Biochemist: Which surface of peptide methionine sulfoxide reductase MsrB does this nanobody cover?

The target sequence is: MSTSDKISKSEDEWRRQLTPIQYDILRKRGTERPFSGAYHNHHVDGVYHCAGCGLDLFRSDAKFDSGCGWPSYFQPTASDRIIEKPDNSHGMVRTEVICRRCGGHLGHVFNDGPAPTGLRYCINSAAITFIPDPPAPKPE

The starting nanobody, numbered sequentially rather than by an antibody scheme, is: QLQLVESGGGLVQAGGSMRLSCAASRNVDDYYMGWHRQAPGKQRELVAKIVDGGTNYADSVKGRFTISRDNTKNTVYLQMNSLKVEDTAVYYCAALTDEGMYFYWGQGTQVTVSS

This is the structural model for those sequences.
Amino acid sequence: MSTSDKISKSEDEWRRQLTPIQYDILRKRGTERPFSGAYHNHHVDGVYHCAGCGLDLFRSDAKFDSGCGWPSYFQPTASDRIIEKPDNSHGMVRTEVICRRCGGHLGHVFNDGPAPTGLRYCINSAAITFIPDPPAPKPE
Amino acid sequence: QLQLVESGGGLVQAGGSMRLSCAASRNVDDYYMGWHRQAPGKQRELVAKIVDGGTNYADSVKGRFTISRDNTKNTVYLQMNSLKVEDTAVYYCAALTDEGMYFYWGQGTQVTVSS
């Protein structure tokens, strides 16, 4: 993804576009309460997109039940959709996950995930929106 | 920083009972506490958790296992009843931070259920 695909907006523009919870998470790096969001127990086939800019980020086939209270994925749709940055805030050593296109904060990634990657992308529900896959053709 | 130490594992016959304990190095009121397990050759799975408003269990253990906590002792328990051979696993205590998405894991305790 090239630099020309990135989106830059003022904080006032983001505040007008986003709900208060979306703004707090995507722009202010907040974290929703665990087990409170729309997607931590969501099992529908489809694609999760950035709530700020619509970039596809995670597919349902990479989603797993981590028990962490946030939607969890073992990989993004492609490596060029996200940025990973060191995060030492709150006395913890973590890796922040950011939307490549709009710079929105999504959550964190950890090494305690399942095969095949061993990774757990732990993502705030309010940082994403879901688009279901089209219905499968009826079997013949 | 937060340290979790599991105890109470061992060998038990199918149909038996066992209680696991998880001692925390400090107060855990602000953590979402849970138990996970990993059977040989399988991925780690959630077994039981304490959440806002109560407790939650994996379908495979519902009605047989009970998670509880004693905050005066910084301890979380897993009471396991009607044990089955398929419950054989290393059981891990986990503390989830409510802001950090971060799991603190214990070292695990082996539970072996013999037929």

Structural biologist: It covers a patch of strands, including target Phe110, Arg120 and Cys122, and the surrounding loops, which carry Phe35, Cys68, Trp70 and Met92. CDR3 reaches the strands, while the other CDRs and the framework meet the loops. The structures are models, so every effect on binding is a prediction, not a measurement.

Biochemist: What does G100D/F103M in CDR3 do?

Structural biologist: Predicted affinity is higher, making this the best design so far. Asp100 keeps glycine's backbone hydrogen bond to target Arg94 and adds packing against that residue and Met92. Met103 touches target Cys68 and Arg120, as phenylalanine did, while binder Gln43 loses target Pro114. Either mutation could account for the gain.

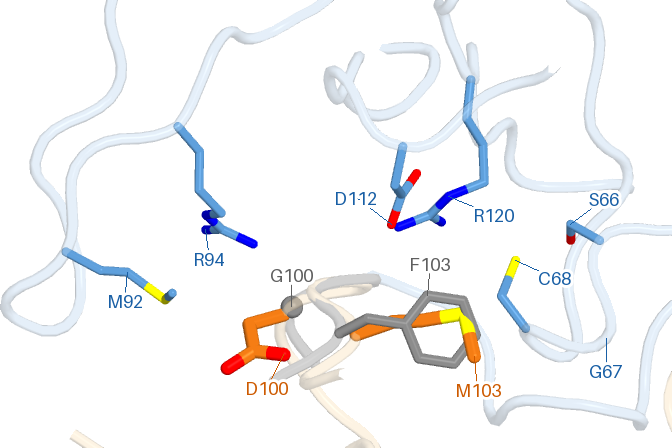
G100D/F103M near target Cys68, Met92, Arg94 and Arg120, with old side chains gray, new ones orange and target residues blue. Here and below, any dashes link polar atoms that lie close in one sampled model; only those that persist from model to model count as bonds in the text.

Biochemist: From there, what about D100E/M103Q?

Structural biologist: That mutant comes out far behind in the prediction. It has no reliable pose, so I cannot say what replaces the contacts of Asp100 and Met103. A polar amide may suit the site beside target Cys68 poorly, but this pair alone cannot establish that.

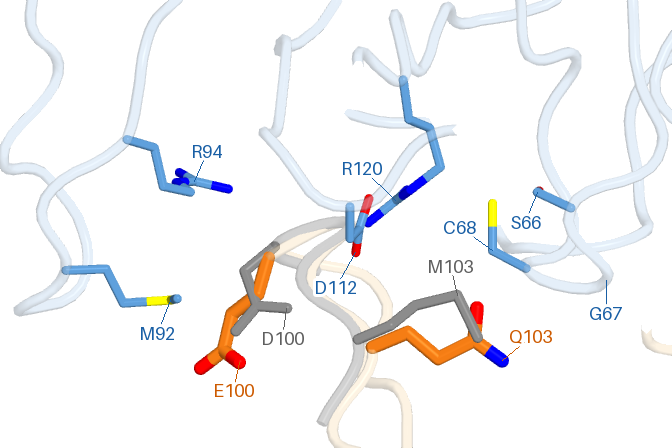
D100E/M103Q with target Cys68, Met92, Arg94 and Arg120.

Biochemist: And Y102P, also in CDR3?

Structural biologist: It is predicted to bind much more weakly. Tyr102 rests against target Met92 and Phe110, whereas the mutant cannot be placed with confidence. Proline removes the aromatic ring and restricts the backbone, which may distort the loop.

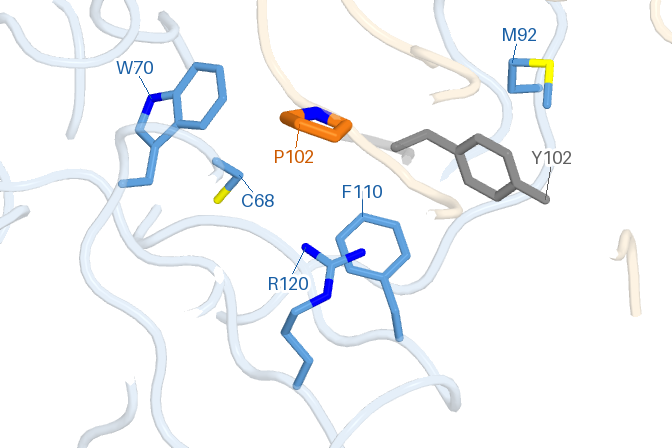
Y102P with target Met92 and Phe110.

Biochemist: How does L96V, near the start of CDR3, fare?

Structural biologist: It comes out ahead in the prediction and is carried forward. Leucine touches target Pro34, Cys68 and Trp70; valine gives up only Pro34. Binder Tyr32 shifts from target Pro34 to Gly67, and binder Gln43 gains a hydrogen bond to the backbone of target Ala115, although binder Lys49 and Asp98 lose contacts. The smaller side chain may let the nanobody settle more comfortably.

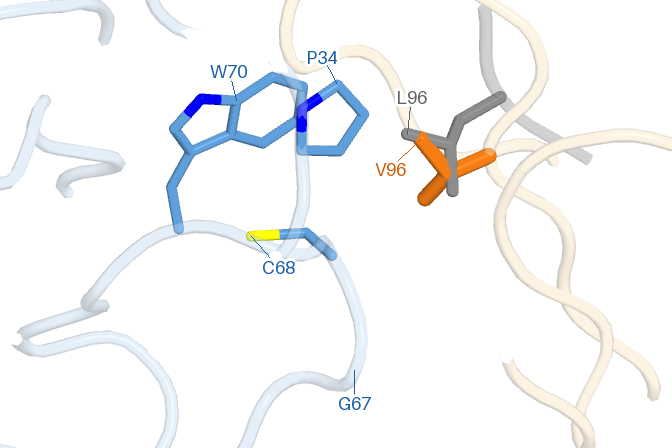
L96V with target Pro34, Cys68 and Trp70.

Biochemist: What happens with D100E/M103I?

Structural biologist: This mutant is predicted to bind more tightly and becomes the best design so far. Glu100 keeps the backbone bond to target Arg94 and reaches Met92, which Asp100 no longer contacts in the parent. Ile103 takes over methionine's packing against target Cys68 and Arg120. Since glutamate is acceptable here, Gln103 is the likelier culprit in D100E/M103Q.

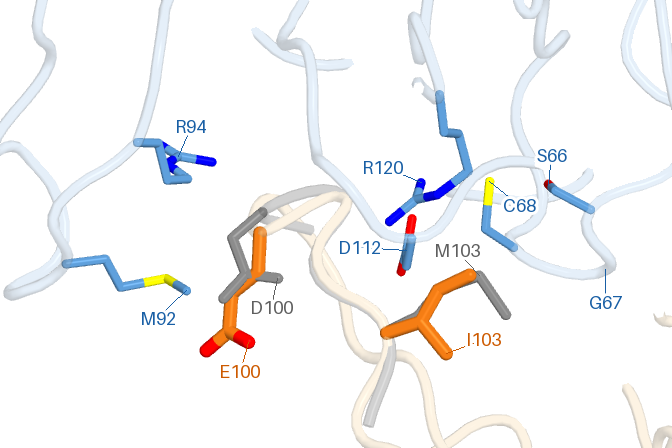
D100E/M103I with target Cys68, Met92, Arg94 and Arg120.

Biochemist: What about Y104L, at the end of CDR3?

Structural biologist: Predicted affinity is much lower. Tyr104 only grazes target Met92, and leucine makes no lasting contact, so the contacts hardly explain a loss this large. The ring might support the binder's own loop.

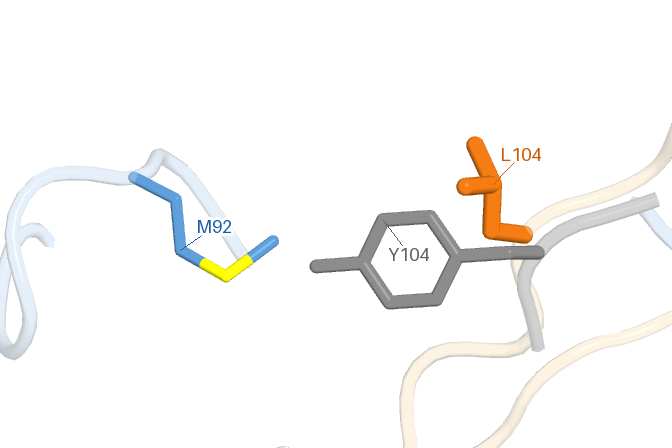
Y104L with target Met92.

Biochemist: And V51G/I103F, spanning CDR2 and CDR3?

Structural biologist: It falls far behind in the prediction. Glycine loses Val51's packing against target Phe35 and may loosen CDR2. Phe103 retains target Cys68 and Arg120 and adds Gly67. The missing valine is a plausible cause, though the bulkier ring could contribute.

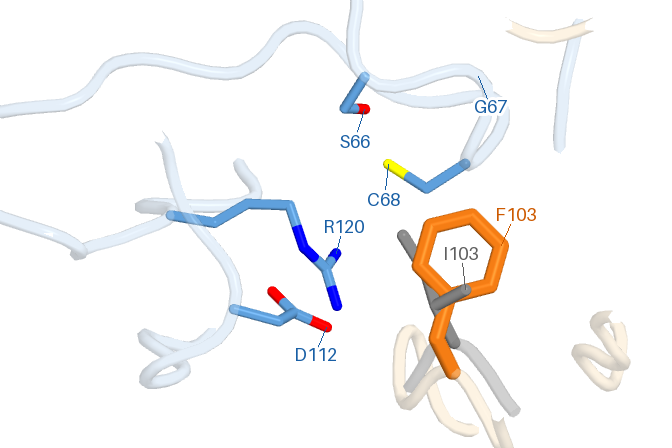
I103F with target Gly67, Cys68 and Arg120.

Biochemist: What does D52Y/M101I do?

Structural biologist: The mutant is predicted to bind far more weakly, and its pose is uncertain. In the best design so far, CDR2's Asp52 merely brushes target Arg33. Met101, however, sits among target Thr31, Trp70, Phe110, Cys122 and their neighbors, with a backbone hydrogen bond to Arg120. Branched isoleucine may fit that pocket poorly, but its effect is not separated from the tyrosine's.

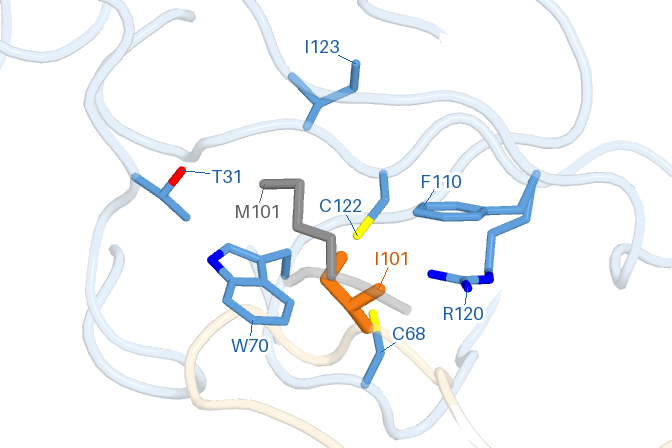
M101I laid onto the earlier design's pose, with target Trp70, Phe110 and Cys122.

Biochemist: How about D98L/E99D in CDR3?

Structural biologist: Predicted affinity is lower. Position 98 stays marginal, near target Pro34, with either side chain. Glu99 packs against and hydrogen-bonds to target His90, and its backbone bonds to Arg94; Asp99 only skims target Thr31 and Arg94. The shorter acid may be unable to maintain that whole arrangement.

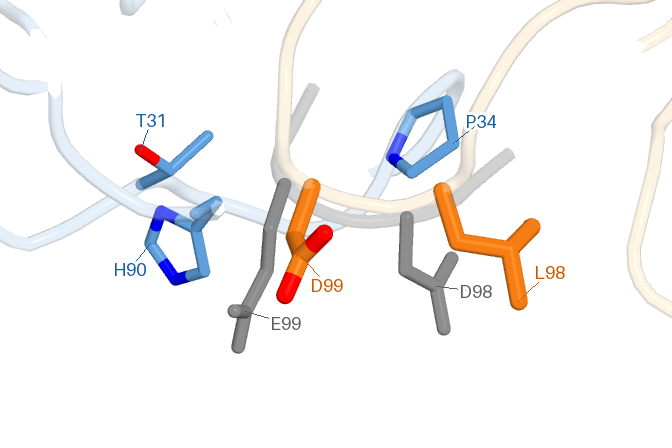
D98L/E99D with target Thr31, Pro34 and His90.

Biochemist: What does E100D do by itself?

Structural biologist: It comes out behind in the prediction. Aspartate keeps glutamate's contacts with target Met92 and Arg94 and even adds packing on the arginine, but binder Glu99 loses its backbone bond to that residue. Glutamate's advantage may therefore lie in how it positions the neighboring backbone.

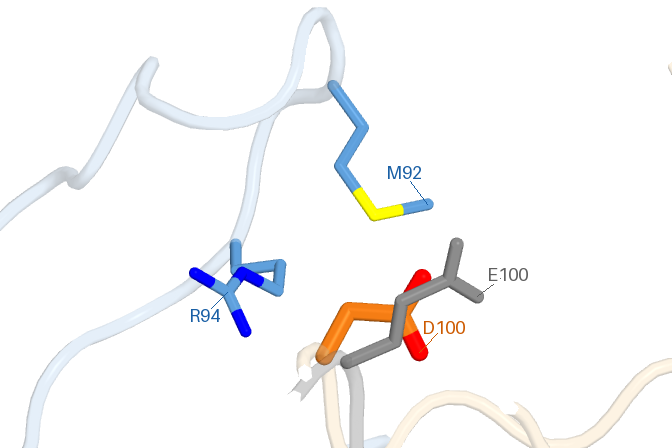
E100D with target Met92 and Arg94.

Biochemist: And Y32M/V51Y, in CDR1 and CDR2?

Structural biologist: That pair is predicted to bind much more weakly. Tyr32 lies against target Pro34 and Phe35, while Met32 meets Phe35 and Cys68. Tyr51 keeps valine's contact with target Phe35 and adds Pro34. Packing persists, so the contacts offer no clear explanation.

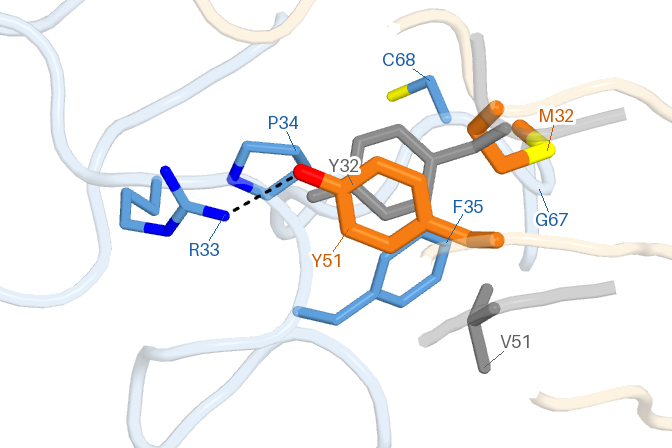
Y32M/V51Y with target Pro34, Phe35 and Cys68.

Biochemist: What about V51Y alone?

Structural biologist: Predicted affinity is lower than for the best design so far. Here tyrosine loses valine's hold on target Phe35 and finds no stable partner, perhaps because it is too bulky to sit well. The larger loss in the double mutant suggests that replacing binder Tyr32 carries its own cost.

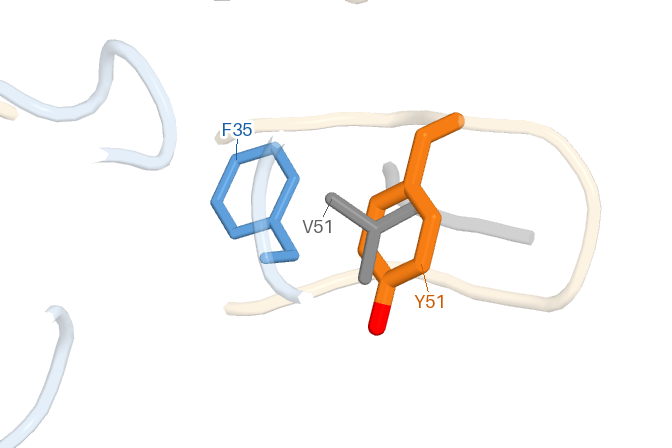
V51Y with target Phe35.

Biochemist: How does E99D/Y102N fare?

Structural biologist: It ends up behind in the prediction. Asp99 hydrogen-bonds to target His90 but lacks glutamate's packing there and its backbone bond to Arg94. Asn102 still touches target Met92 and Phe110, though a small amide probably suits those nonpolar groups less than a ring does. Either change could be responsible.

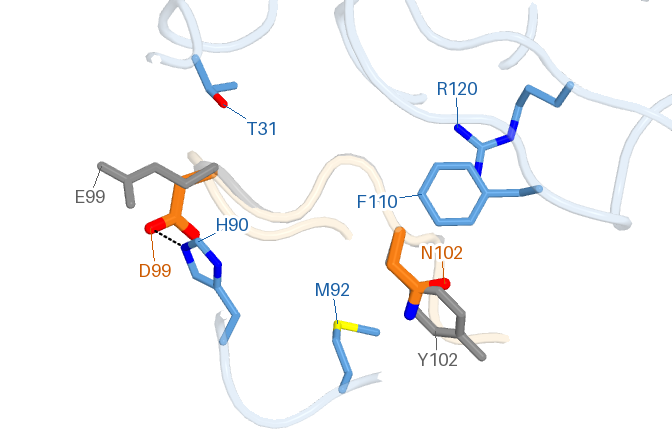
E99D/Y102N with target His90, Met92 and Phe110.

Biochemist: What happens with E100Y/I103H?

Structural biologist: Predicted affinity is far lower, and no trustworthy pose emerges. Tyrosine adds bulk where Glu100 meets target Met92, and histidine brings polarity where Ile103 meets target Cys68 and Arg120. That echoes the Gln103 mutant, although neither isolates position 103.

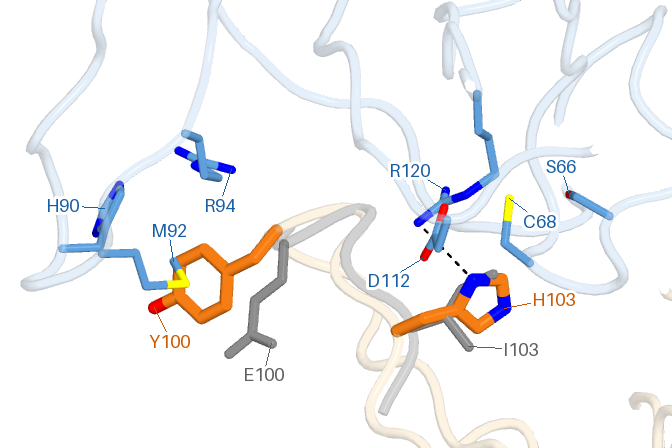
E100Y/I103H with target Cys68, Met92, Arg94 and Arg120.

Biochemist: And D52S/V96L?

Structural biologist: It comes out far behind in the prediction. Ser52 loses aspartate's faint contact with target Arg33, while Leu96 regains target Pro34 alongside Cys68 and Trp70. Framework Arg44 also loses its bond to the backbone of target Asp112. This fits the earlier preference for valine, but removing a negative charge near an arginine may matter too.

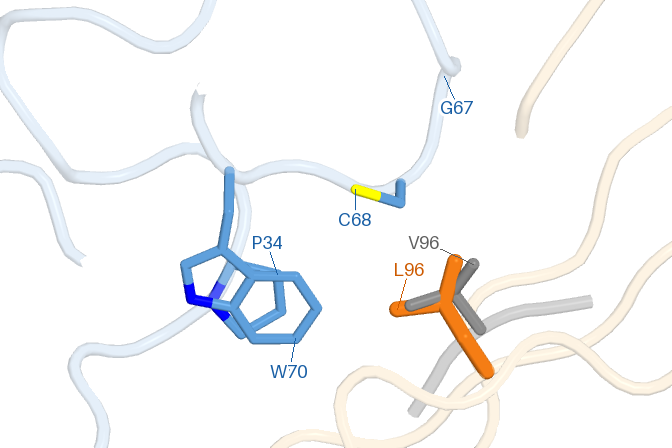
V96L with target Pro34, Cys68 and Trp70.

Biochemist: What does M101T do?

Structural biologist: It is predicted to bind much more weakly. There is no dependable pose, and here the loss traces to position 101 alone. Short, polar threonine probably cannot fill the pocket that methionine occupies between target Trp70, Phe110 and Cys122.

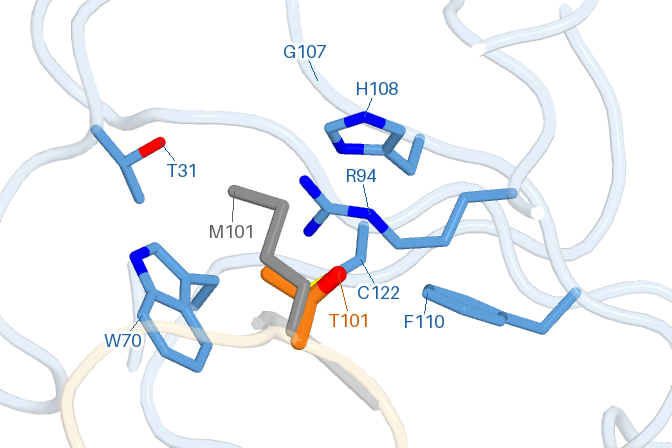
M101T with target Trp70, Phe110 and Cys122.

Biochemist: How about V96I/E100D?

Structural biologist: Its predicted affinity is lower. Ile96 keeps target Cys68 but trades Trp70 for Phe35. Asp100 retains target Met92 and Arg94, yet binder Glu99 again loses its backbone bond, and binder Met101 loses target Thr31. E100D is unfavorable alone, so isoleucine's share is unclear.

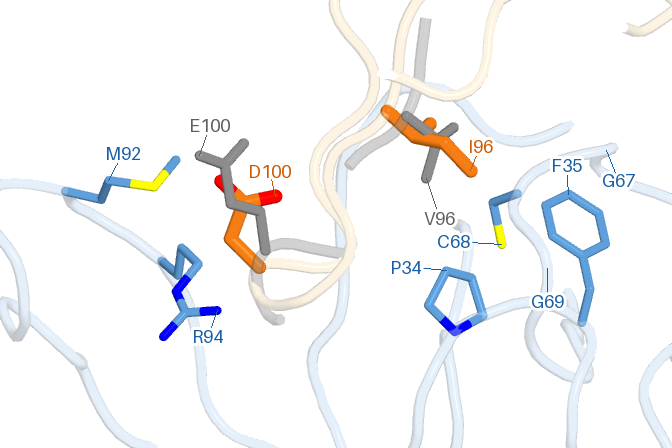
V96I/E100D with target Phe35, Cys68, Met92 and Arg94.

Biochemist: And K49M/M101W?

Structural biologist: This mutant lands far behind in the prediction, without a credible pose. CDR2's Lys49 normally leans on target Phe35, and tryptophan may be too large for the pocket around binder Met101. The two effects cannot be separated.

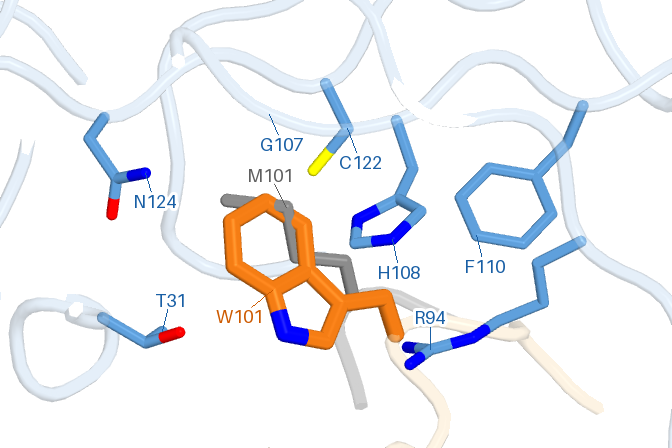
M101W with target Thr31, Phe110 and Cys122.

Biochemist: Which design is best overall?

Structural biologist: The one carrying L96V/G100E/F103I relative to the start. It is predicted to bind much more tightly than the starting nanobody, with moderate confidence in the modeled interface.

Its sequence is: QLQLVESGGGLVQAGGSMRLSCAASRNVDDYYMGWHRQAPGKQRELVAKIVDGGTNYADSVKGRFTISRDNTKNTVYLQMNSLKVEDTAVYYCAAVTDEEMYIYWGQGTQVTVSS

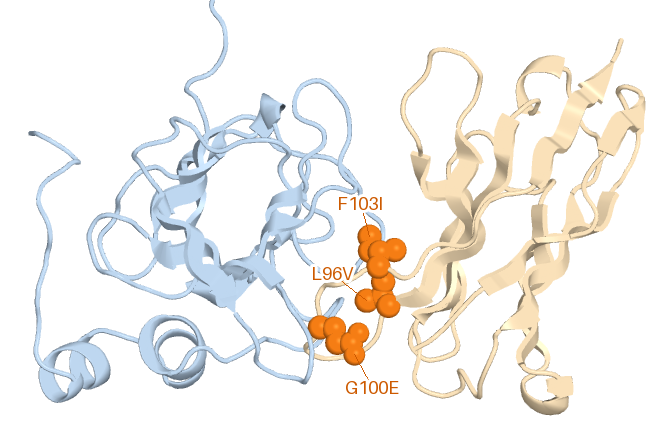
The final complex, with the target pale blue, the binder pale orange and the L96V/G100E/F103I side chains as orange spheres.

Biochemist: So what does this target want from a binder?

Structural biologist: The predictions favor a CDR3 built around Met101, whose flexible, unbranched side chain fits among target Trp70, Phe110 and Cys122. Around it, they favor compact, nonpolar Val96 against target Cys68 and Trp70, aromatic Tyr102 against target Met92 and Phe110, and a hydrophobic residue such as Ile103 beside target Cys68 and Arg120. Glutamate is preferred to aspartate at binder position 100, and probably at 99, along target His90, Met92 and Arg94.

Outside CDR3, they favor keeping Tyr32 and the small hydrophobic Val51 against target Phe35, while framework Arg44 and Trp105 hydrogen-bond to target Asp112. Binder Tyr104 also seems worth keeping despite its slight contact.

The predictions argue against replacing Met101, putting proline at 102 or putting tyrosine at 51. Glycine at 51 and polar residues at 103 look unfavorable too, though that evidence comes only from paired mutations.